Reshaping a nanobody against an Enterococcus faecalis DUF3850 protein

The target is a DUF3850 domain-containing protein from Enterococcus faecalis.

Target sequence: MAYWFEDNFEELDWELGGVLINAFNTNRSERSDFQDWLVDTTNYPIETLIRMKLFGYEVEKEPAIHELKILPEYFEAVVSGDKRFEIRKNDRNYKKGDILRLNEYQEGQYTGDVHVAEITYITDYAQQDGYVVLGIK

Starting nanobody, numbered sequentially along the chain: QVQLQESGGGLVQAGGSLRLSCAASGSINGINTMGWYRQAPGKLRELVAAIFNEEITNYADSVKGRFTISRDNAKNTVYLQMNSLKAEDTAVYYCNAMLLKEDLHEPYWGQGTQVTVSS

Predicted complex (target, then binder):
Amino acid sequence: MAYWFEDNFEELDWELGGVLINAFNTNRSERSDFQDWLVDTTNYPIETLIRMKLFGYEVEKEPAIHELKILPEYFEAVVSGDKRFEIRKNDRNYKKGDILRLNEYQEGQYTGDVHVAEITYITDYAQQDGYVVLGIK
Amino acid sequence: QVQLQESGGGLVQAGGSLRLSCAASGSINGINTMGWYRQAPGKLRELVAAIFNEEITNYADSVKGRFTISRDNAKNTVYLQMNSLKAEDTAVYYCNAMLLKEDLHEPYWGQGTQVTVSS
């Protein structure tokens, strides 16, 4: 669906009404997949297209995975769910929804334990230059 | 290079209150996060509360609503106000300071202060 929308989005850069009228006036056997989607009101096509045009088109993307090192005492706090944040240098283009793989690391070696967490929010408010706070769950 | 001095522990009855203090000194530039961990006998050290930049706090679920962390950056001191204390709060409380590094952040720990809650 997102890929299909991307292919058709530039046609919507003109009048939405014209696109809708053309879909309804096309015989069912001759409609494109996009036109079939448009005429099915259970898809909420008018609302969906208006929201995309007003708020921007965004293709659903596979979340990025970031490998990070963490000391055992902080690792245990994250695994227990008590520590719900990570502070990191902003050198990896972190995004909300990305995945952190927190690799336990001690005395120059990985211990073999890994915790997987999802970034729930990002802020650099009142942080040292170049660092962000990553909320995690 | 960073020294952490804890104070304020002791014996208190259940339902009572204590206030812990931790003063940081030495090479304190780059300290971003201060907080409190605790360790009861036979248990792993667990996070109690953390504070970044005076404003952003994180509490363990077991202490939410009862404990309040605050920080005085002018004194490089973090406080833990502990109210409505329960027997399960009995532990050695350790001050923690986290010095930001590029890869692994560098932890500093205080010596610990005993908190004992009796019924």
């Amino acid at each position: 669906m997102a890929y299909w929308f991307e292919d058709n989005f530039e046609e919507l850069d003109w009048e939405l009404g014209g696109v809708l009228i053309n879909a309804f006036n096309t015989n069912r056997s001759e409609r494109s997949d996009f036109q079939d989607w448009l005429v099915d009101t259970t898809n909420y096509p008018i609302e969906t297209l208006i929201r995309m045009k007003l708020f921007g088109y965004e293709v659903e993307k596979e979340p990025a995975i970031h490998e990070l090192k963490i000391l055992p005492e902080y690792f245990e706090a994250v695994v227990s769910g008590d520590k719900r944040f990570e502070i990191r240098k902003n050198d990896r283009n972190y995004k909300k929804g990305d995945i952190l793989r927190l690799n336990e690391y001690q005395e120059g070696q990985y211990t073999g334990d890994v915790h997987v967490a999802e970034i729930t929010y990002i802020t650099d408010y009142a942080q040292q230059d170049g660092y962000v706070v990553l909320g995690i769950k | 290079q960073v020294q952490l001095q804890e104070s304020g522990g002791g014996l208190v009855q259940a339902g009572g209150s204590l206030r812990l203090s931790c003063a940081a000194s030495g090479s304190i530039n780059g300290i971003n996060t201060m907080g409190w961990y605790r360790q009861a006998p036979g248990k792993l050290r667990e996070l109690v509360a953390a504070i970044f930049n005076e404003e952003i706090t994180n509490y363990a679920d077991s202490v939410k609503g009862r404990f309040t962390i605050s920080r005085d950056n002018a004194k490089n001191t973090v406080y833990l106000q502990m109210n409505s204390l329960k027997a399960e709060d009995t532990a050695v409380y350790y001050c923690n300071a986290m010095l930001l590094k590029e890869d692994l952040h560098e932890p500093y720990w205080g010596q610990g202060t005993q908190v004992t809650v009796s019924s």

All structures and binding effects here are computed predictions, and none comes from an experimental measurement.

Q: What happens when the starting nanobody, our first template, takes N58→D in CDR2 and A97→G in CDR3?

A: The pair is predicted to be neutral, so the template stays. The binder's N58 hydrogen bonds to the backbone of target D82 and R84 and rests against F85. Aspartate, similar in shape, keeps the R84 bond and the F85 contact, loses the D82 bond and settles against target K83 and R84. Position 97 only grazes target Y74 as either alanine or glycine. Elsewhere, binder I56 gains contact with F85 while binder N32 loses its hydrogen bond to target Q127, so gains and losses may roughly cancel.

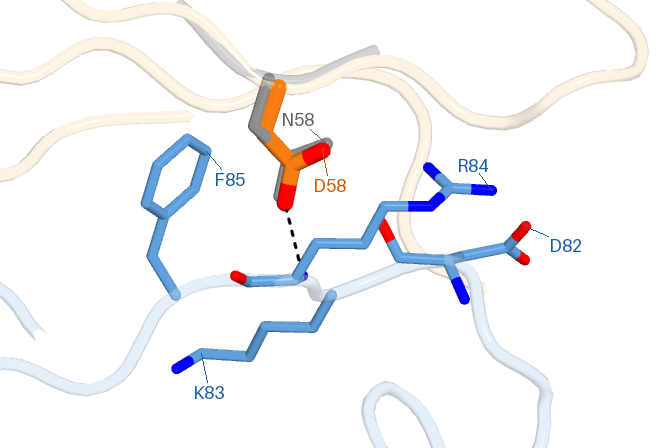
N58→D beside target D82, K83, R84 and F85, with the old side chain in gray, the new one in orange and target residues in blue. Here and below, any dashes link polar atoms that lie close in one sampled model; a bond that most other predictions lack is treated as absent in the text.

Q: How does E55→H in CDR2 fare by itself?

A: The predicted effect is neutral, and the template is unchanged. The binder's E55 lies against target Y125 and hydrogen bonds to it. Histidine could in principle do both, but this candidate has no reliable modelled pose to show whether it does.

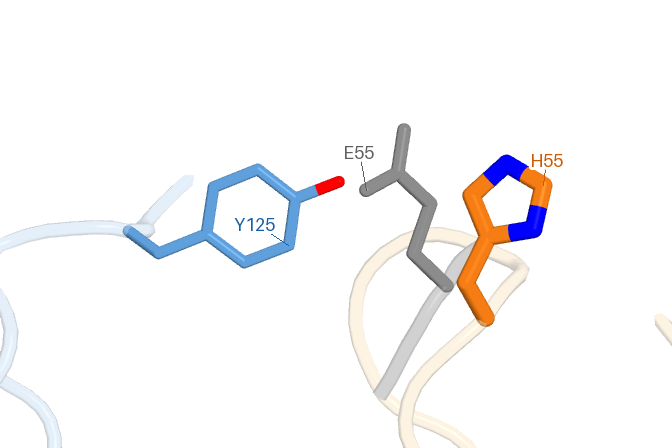
E55→H near target Y125.

Q: What if E55→H comes with M98→E and E106→F in CDR3?

A: This combination is predicted to be beneficial and becomes the template. Binder H55 preserves the hydrogen bond and packing with target Y125. Binder E98 leans on target Y74, as methionine did, and adds a salt bridge to target K83. Binder E106 had no lasting contact, whereas phenylalanine reaches target L71, a natural partner for a hydrophobic ring. Several peripheral contacts also come and go. Since E55→H alone was neutral, the CDR3 replacements are the likelier source of the gain, though their shares cannot be separated.

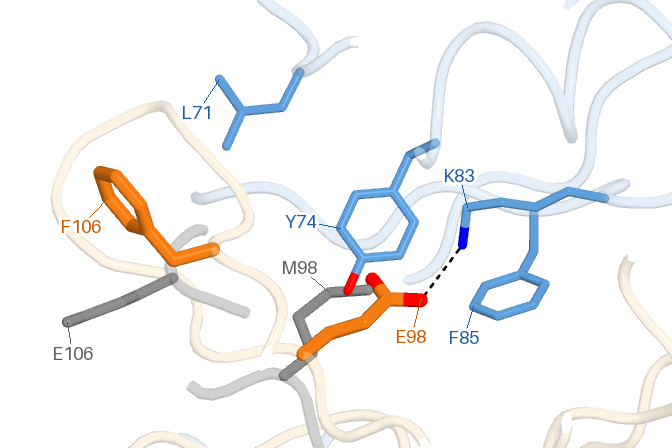
M98→E and E106→F with target L71, Y74, K83 and F85.

Q: What follows from N58→V in CDR2 together with F106→L in CDR3?

A: The prediction is strongly deleterious, and neither is kept. No dependable pose emerges, so only the old contacts offer clues. Valine lacks the amide with which binder N58 hydrogen bonds to the backbone of target D82 and R84, and leucine offers target L71 less surface than phenylalanine does. Either could be responsible.

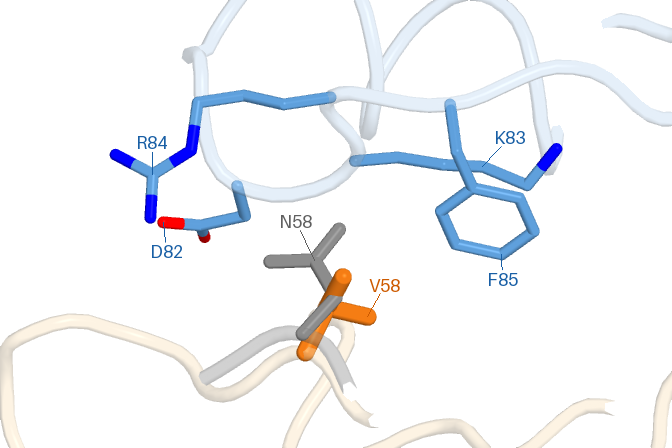
N58→V with target D82, K83, R84 and F85.

Q: How does the template respond to H105→I in CDR3?

A: This replacement is predicted to be deleterious and is dropped. Binder H105 touches target Y74 and I87 and hydrogen bonds to the I87 backbone. Isoleucine retains only the Y74 contact. Binder Y37 now meets Y74 and binder D103 packs on target K69, but these apparently do not compensate. The site seems to favor a side chain that can both pack and bond to a target strand.

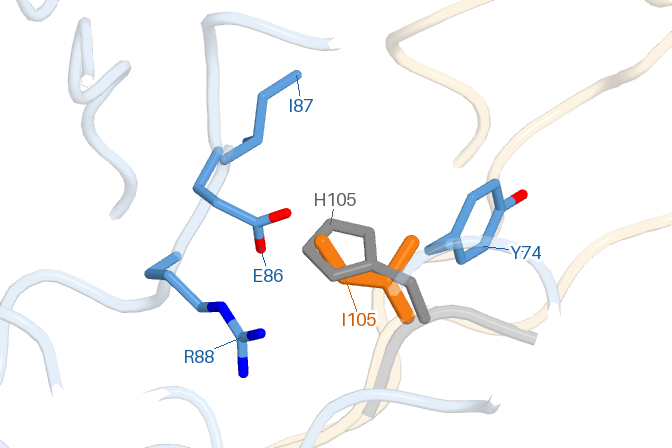
H105→I among target Y74, E86, I87 and R88.

Q: What do N53→F in CDR2 and L104→F in CDR3 do?

A: Together they are predicted to be strongly deleterious, and the template stands. Binder N53 only brushes the target loop from Y125 to Q127, while binder L104 nestles among target K69, I70, L71 and Y105. A rigid ring might fit that niche poorly, but with two replacements and no trustworthy pose, the cause remains open.

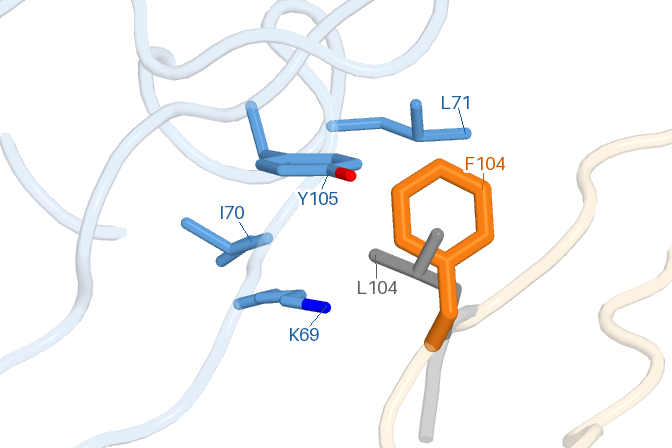
L104→F with target K69, I70, L71 and Y105.

Q: What about returning to methionine with E98→M, alongside F106→L, both in CDR3?

A: A strongly deleterious effect is predicted, so both are set aside. The candidate cannot be placed on the target with confidence. Methionine cannot form binder E98's salt bridge to target K83, and the ring against target L71 is gone too. F106→L has now appeared in two poor candidates, but never alone, so its own cost is unknown.

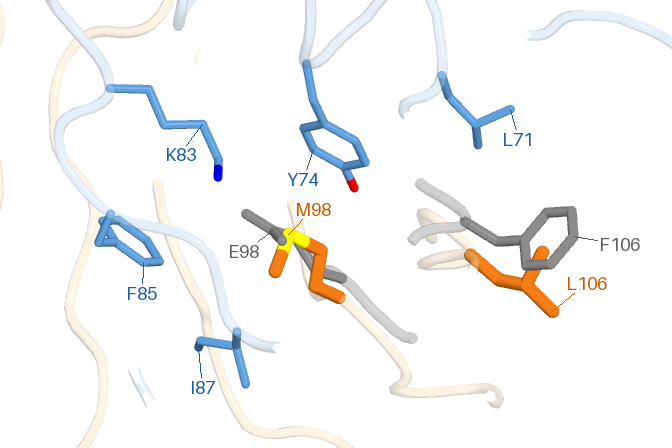
E98→M and F106→L with target L71, Y74, K83, F85 and I87.

Q: Where do I31→L in CDR1 and D103→W in CDR3 lead?

A: They are predicted to be strongly deleterious and are not carried forward. Binder I31 has no stable target contact, whereas binder D103 forms a salt bridge with target K69 and uses its backbone to hydrogen bond to target R88. Tryptophan removes the charge and adds bulk, making it the likelier culprit, although there is no reliable pose to check.

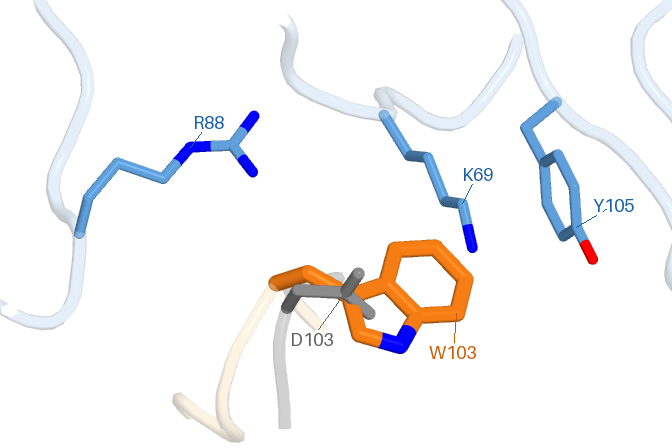
D103→W near target K69, R88 and Y105.

Q: What does I31→N in CDR1 do alone?

A: It is predicted to be beneficial, and the template adopts it. Where isoleucine made no consistent contact, the binder's asparagine packs against target Q128. A polar side chain plausibly suits this glutamine-bearing loop better than a hydrophobic one. Elsewhere, binder Y37 gains contact with target Y74, and binder N32 slips away from target I87.

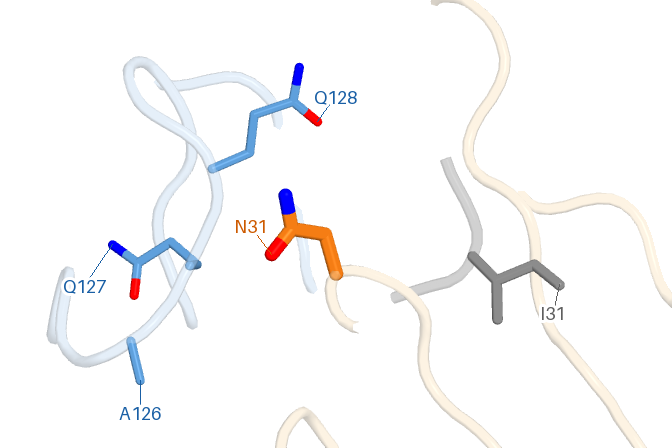
I31→N near target A126, Q127 and Q128, with the old binder laid onto the new pose.

Q: How do T33→I in CDR1 and F52→P in CDR2 work out?

A: The pair is predicted to be beneficial, and both enter the template. Binder T33 touched target F85, and isoleucine extends that hydrophobic contact to target I87. Binder P52 keeps the phenylalanine's contacts with F85 and I87 but gives up target Q127 and V133. Next door, binder N53 gains a hydrogen bond to the backbone of target Y125. Proline may hold CDR2 in a shape that favors this bond, but neither replacement is tested alone.

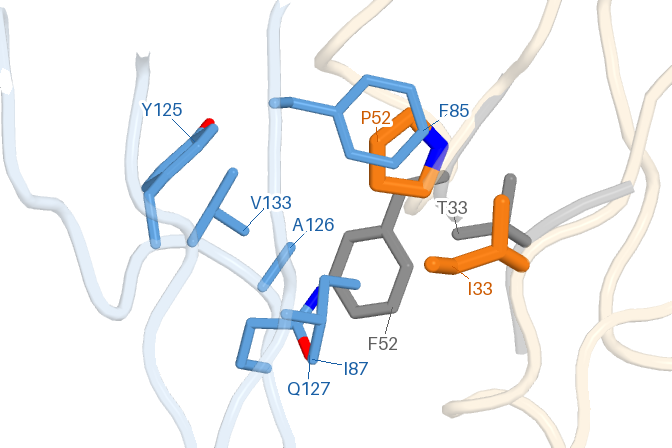
F52→P and T33→I with target F85, I87, Y125, A126, Q127 and V133.

Q: What is the effect of E98→L in CDR3?

A: On its own, it is predicted to be strongly deleterious, so glutamate stays. Binder E98 packs on target Y74 while pairing with target K83. Leucine could supply hydrophobic surface but no charge, and the candidate has no convincing pose. Position 98 clearly matters in this template, probably through the salt bridge, though leucine's branched shape may also play a part.

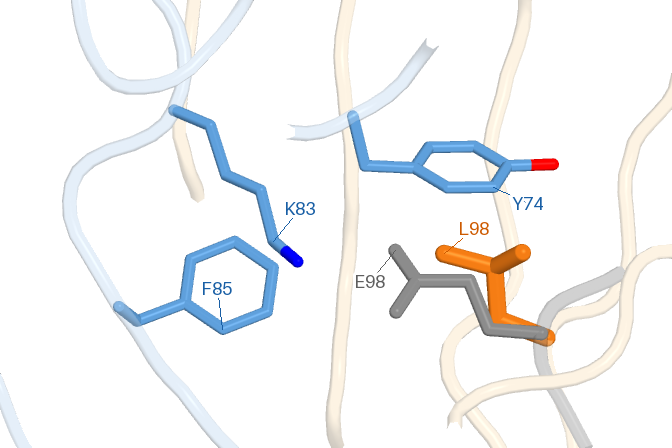
E98→L with target Y74, K83 and F85.

Q: What comes of H105→A and P107→I in CDR3?

A: The predicted outcome is strongly deleterious, and both are discarded. No pose is reliable here. Alanine removes the binder ring that lies against target Y74 and I87 and bonds to the I87 backbone. Replacing binder P107, which also rests on Y74, may loosen the loop. The result agrees with H105→I but cannot be assigned to one position.

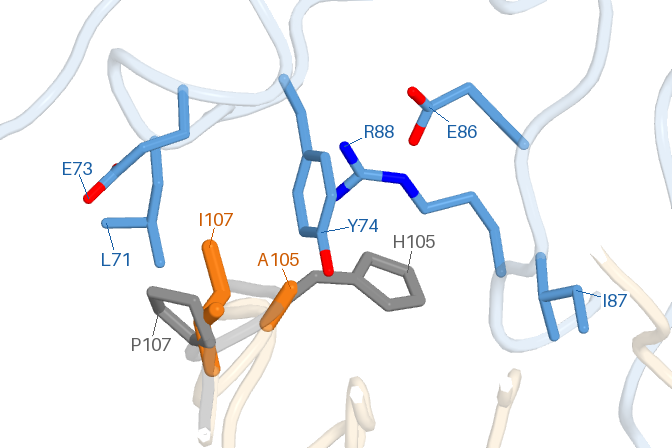
H105→A and P107→I with target L71, E73, Y74, E86, I87 and R88.

Q: What happens in CDR1 with N31→R and the reversion I33→T?

A: This candidate is predicted to be beneficial and takes over as the template. In the outgoing template, binder N31 packs on target Q128 and hydrogen bonds to it, including its backbone. The longer arginine gives up those bonds but lies along both Q127 and Q128. Binder T33 keeps target F85 and lets go of I87. These contacts do not readily explain the gain, though they suggest that isoleucine at 33 is dispensable.

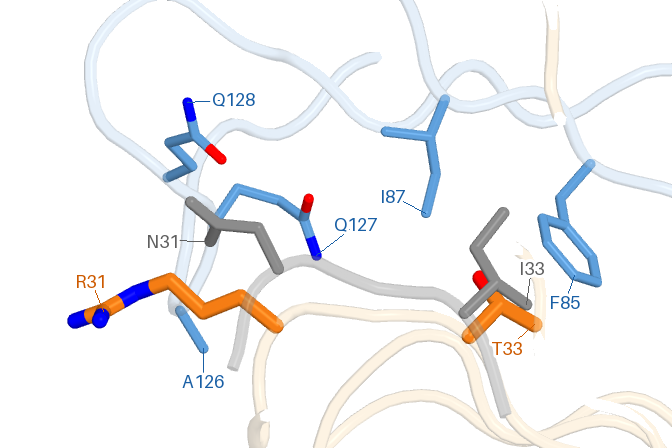
N31→R and I33→T with target F85, I87, A126, Q127 and Q128.

Q: How does D103→Y in CDR3 compare?

A: Tyrosine is predicted to be strongly deleterious, and aspartate remains. The binder's backbone hydrogen bond to target R88 survives, and the new side chain packs on target K89 and hydrogen bonds to target D91. The salt bridge to target K69, however, is lost. That charge pair seems worth more than the new contacts, which also fits the candidate carrying D103→W.

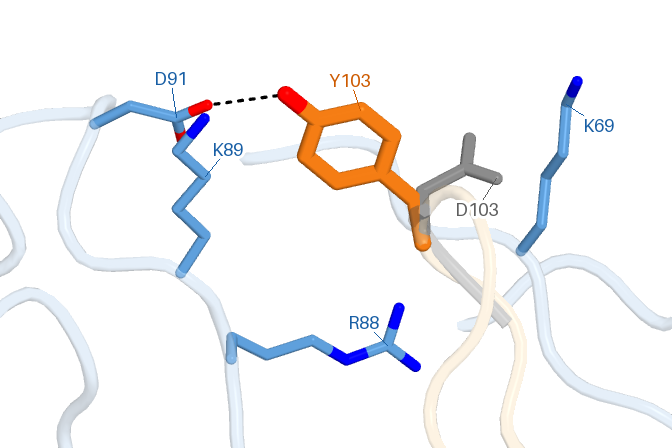
D103→Y with target K69, R88, K89 and D91.

Q: What results from E98→Y with P107→A, both in CDR3?

A: The two are predicted to be strongly deleterious, leaving the template as it is. The pose is too uncertain to read. Tyrosine cannot replace binder E98's charge opposite target K83, and alanine lacks the proline ring that binder P107 sets against target E73 and Y74. This echoes E98→L, though the proline may contribute as well.

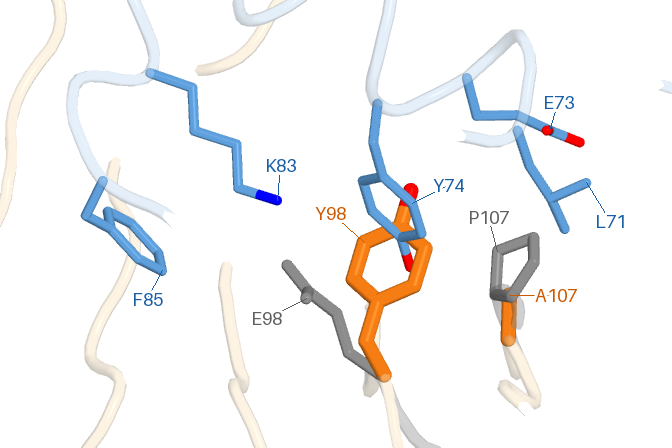
E98→Y and P107→A with target L71, E73, Y74, K83 and F85, the variant laid onto the earlier design's pose.

Q: What do L104→K and F106→Y bring to CDR3?

A: Their predicted effect is deleterious, and neither is retained. Binder L104 sat among target K69, I70, L71 and Y105, and binder F106 against L71, but neither new side chain holds a steady contact. The salt bridges from binder E98 and D103 vanish too, as does the backbone bond to target R88. New contacts, including binder E102 pairing with target K89, apparently fall short. More polar side chains may suit the L71 patch poorly, and lysine would also bring a like charge near K69.

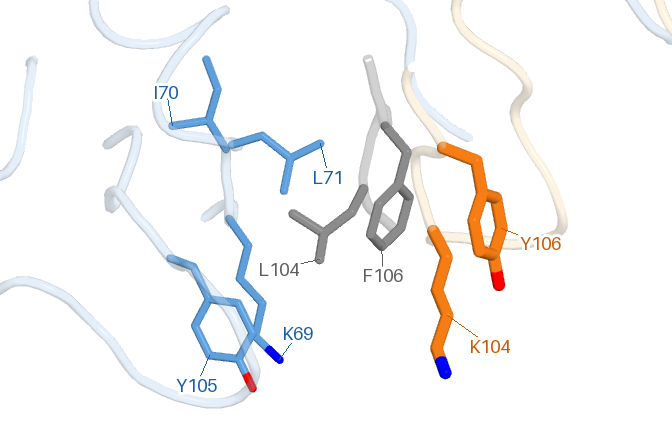
L104→K and F106→Y with target K69, I70, L71 and Y105.

The best design overall is the template produced by N31→R and I33→T. Relative to the start it carries I31→R, F52→P, E55→H, M98→E and E106→F, a set predicted to be strongly beneficial, and its interface is modelled with confidence.

Final sequence: QVQLQESGGGLVQAGGSLRLSCAASGSINGRNTMGWYRQAPGKLRELVAAIPNEHITNYADSVKGRFTISRDNAKNTVYLQMNSLKAEDTAVYYCNAELLKEDLHFPYWGQGTQVTVSS

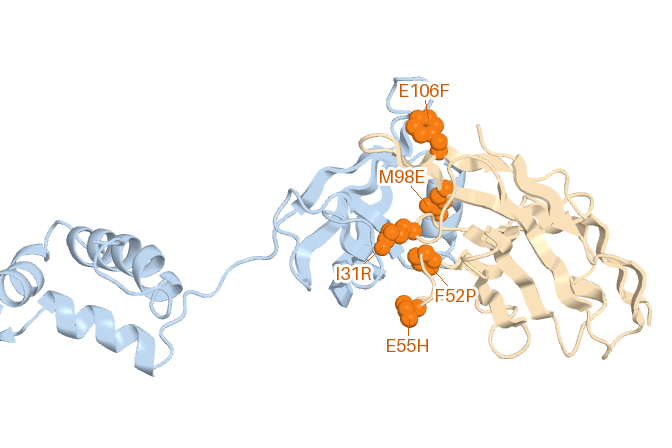
The whole final complex, with the target in pale blue, the binder in pale orange and side chains that differ from the start as orange spheres.

For this target, the predictions favor a CDR3 that combines acidic side chains with close packing. The clearest evidence, from single replacements, supports binder E98 opposite target K83, binder D103 opposite target K69, and binder H105 against target Y74 and the I87 backbone. Evidence from combined replacements supports hydrophobic L104 and F106 around target L71, and P107 on the helix bearing target E73 and Y74.

In the other binder loops, the predictions favor a polar residue at 31, asparagine or arginine, beside target Q128. Proline at 52 and threonine at 33 suit target F85 in the final model. Position 55 accepts glutamate or histidine next to target Y125, and position 58 appears to want asparagine or aspartate to bond with the backbone of target R84.

The changes the predictions most clearly discourage are trading the acid at 98 or 103 for a hydrophobic or aromatic side chain, and replacing H105 with an aliphatic one. With less certainty, they also caution against making 104 and 106 more polar or disturbing P107.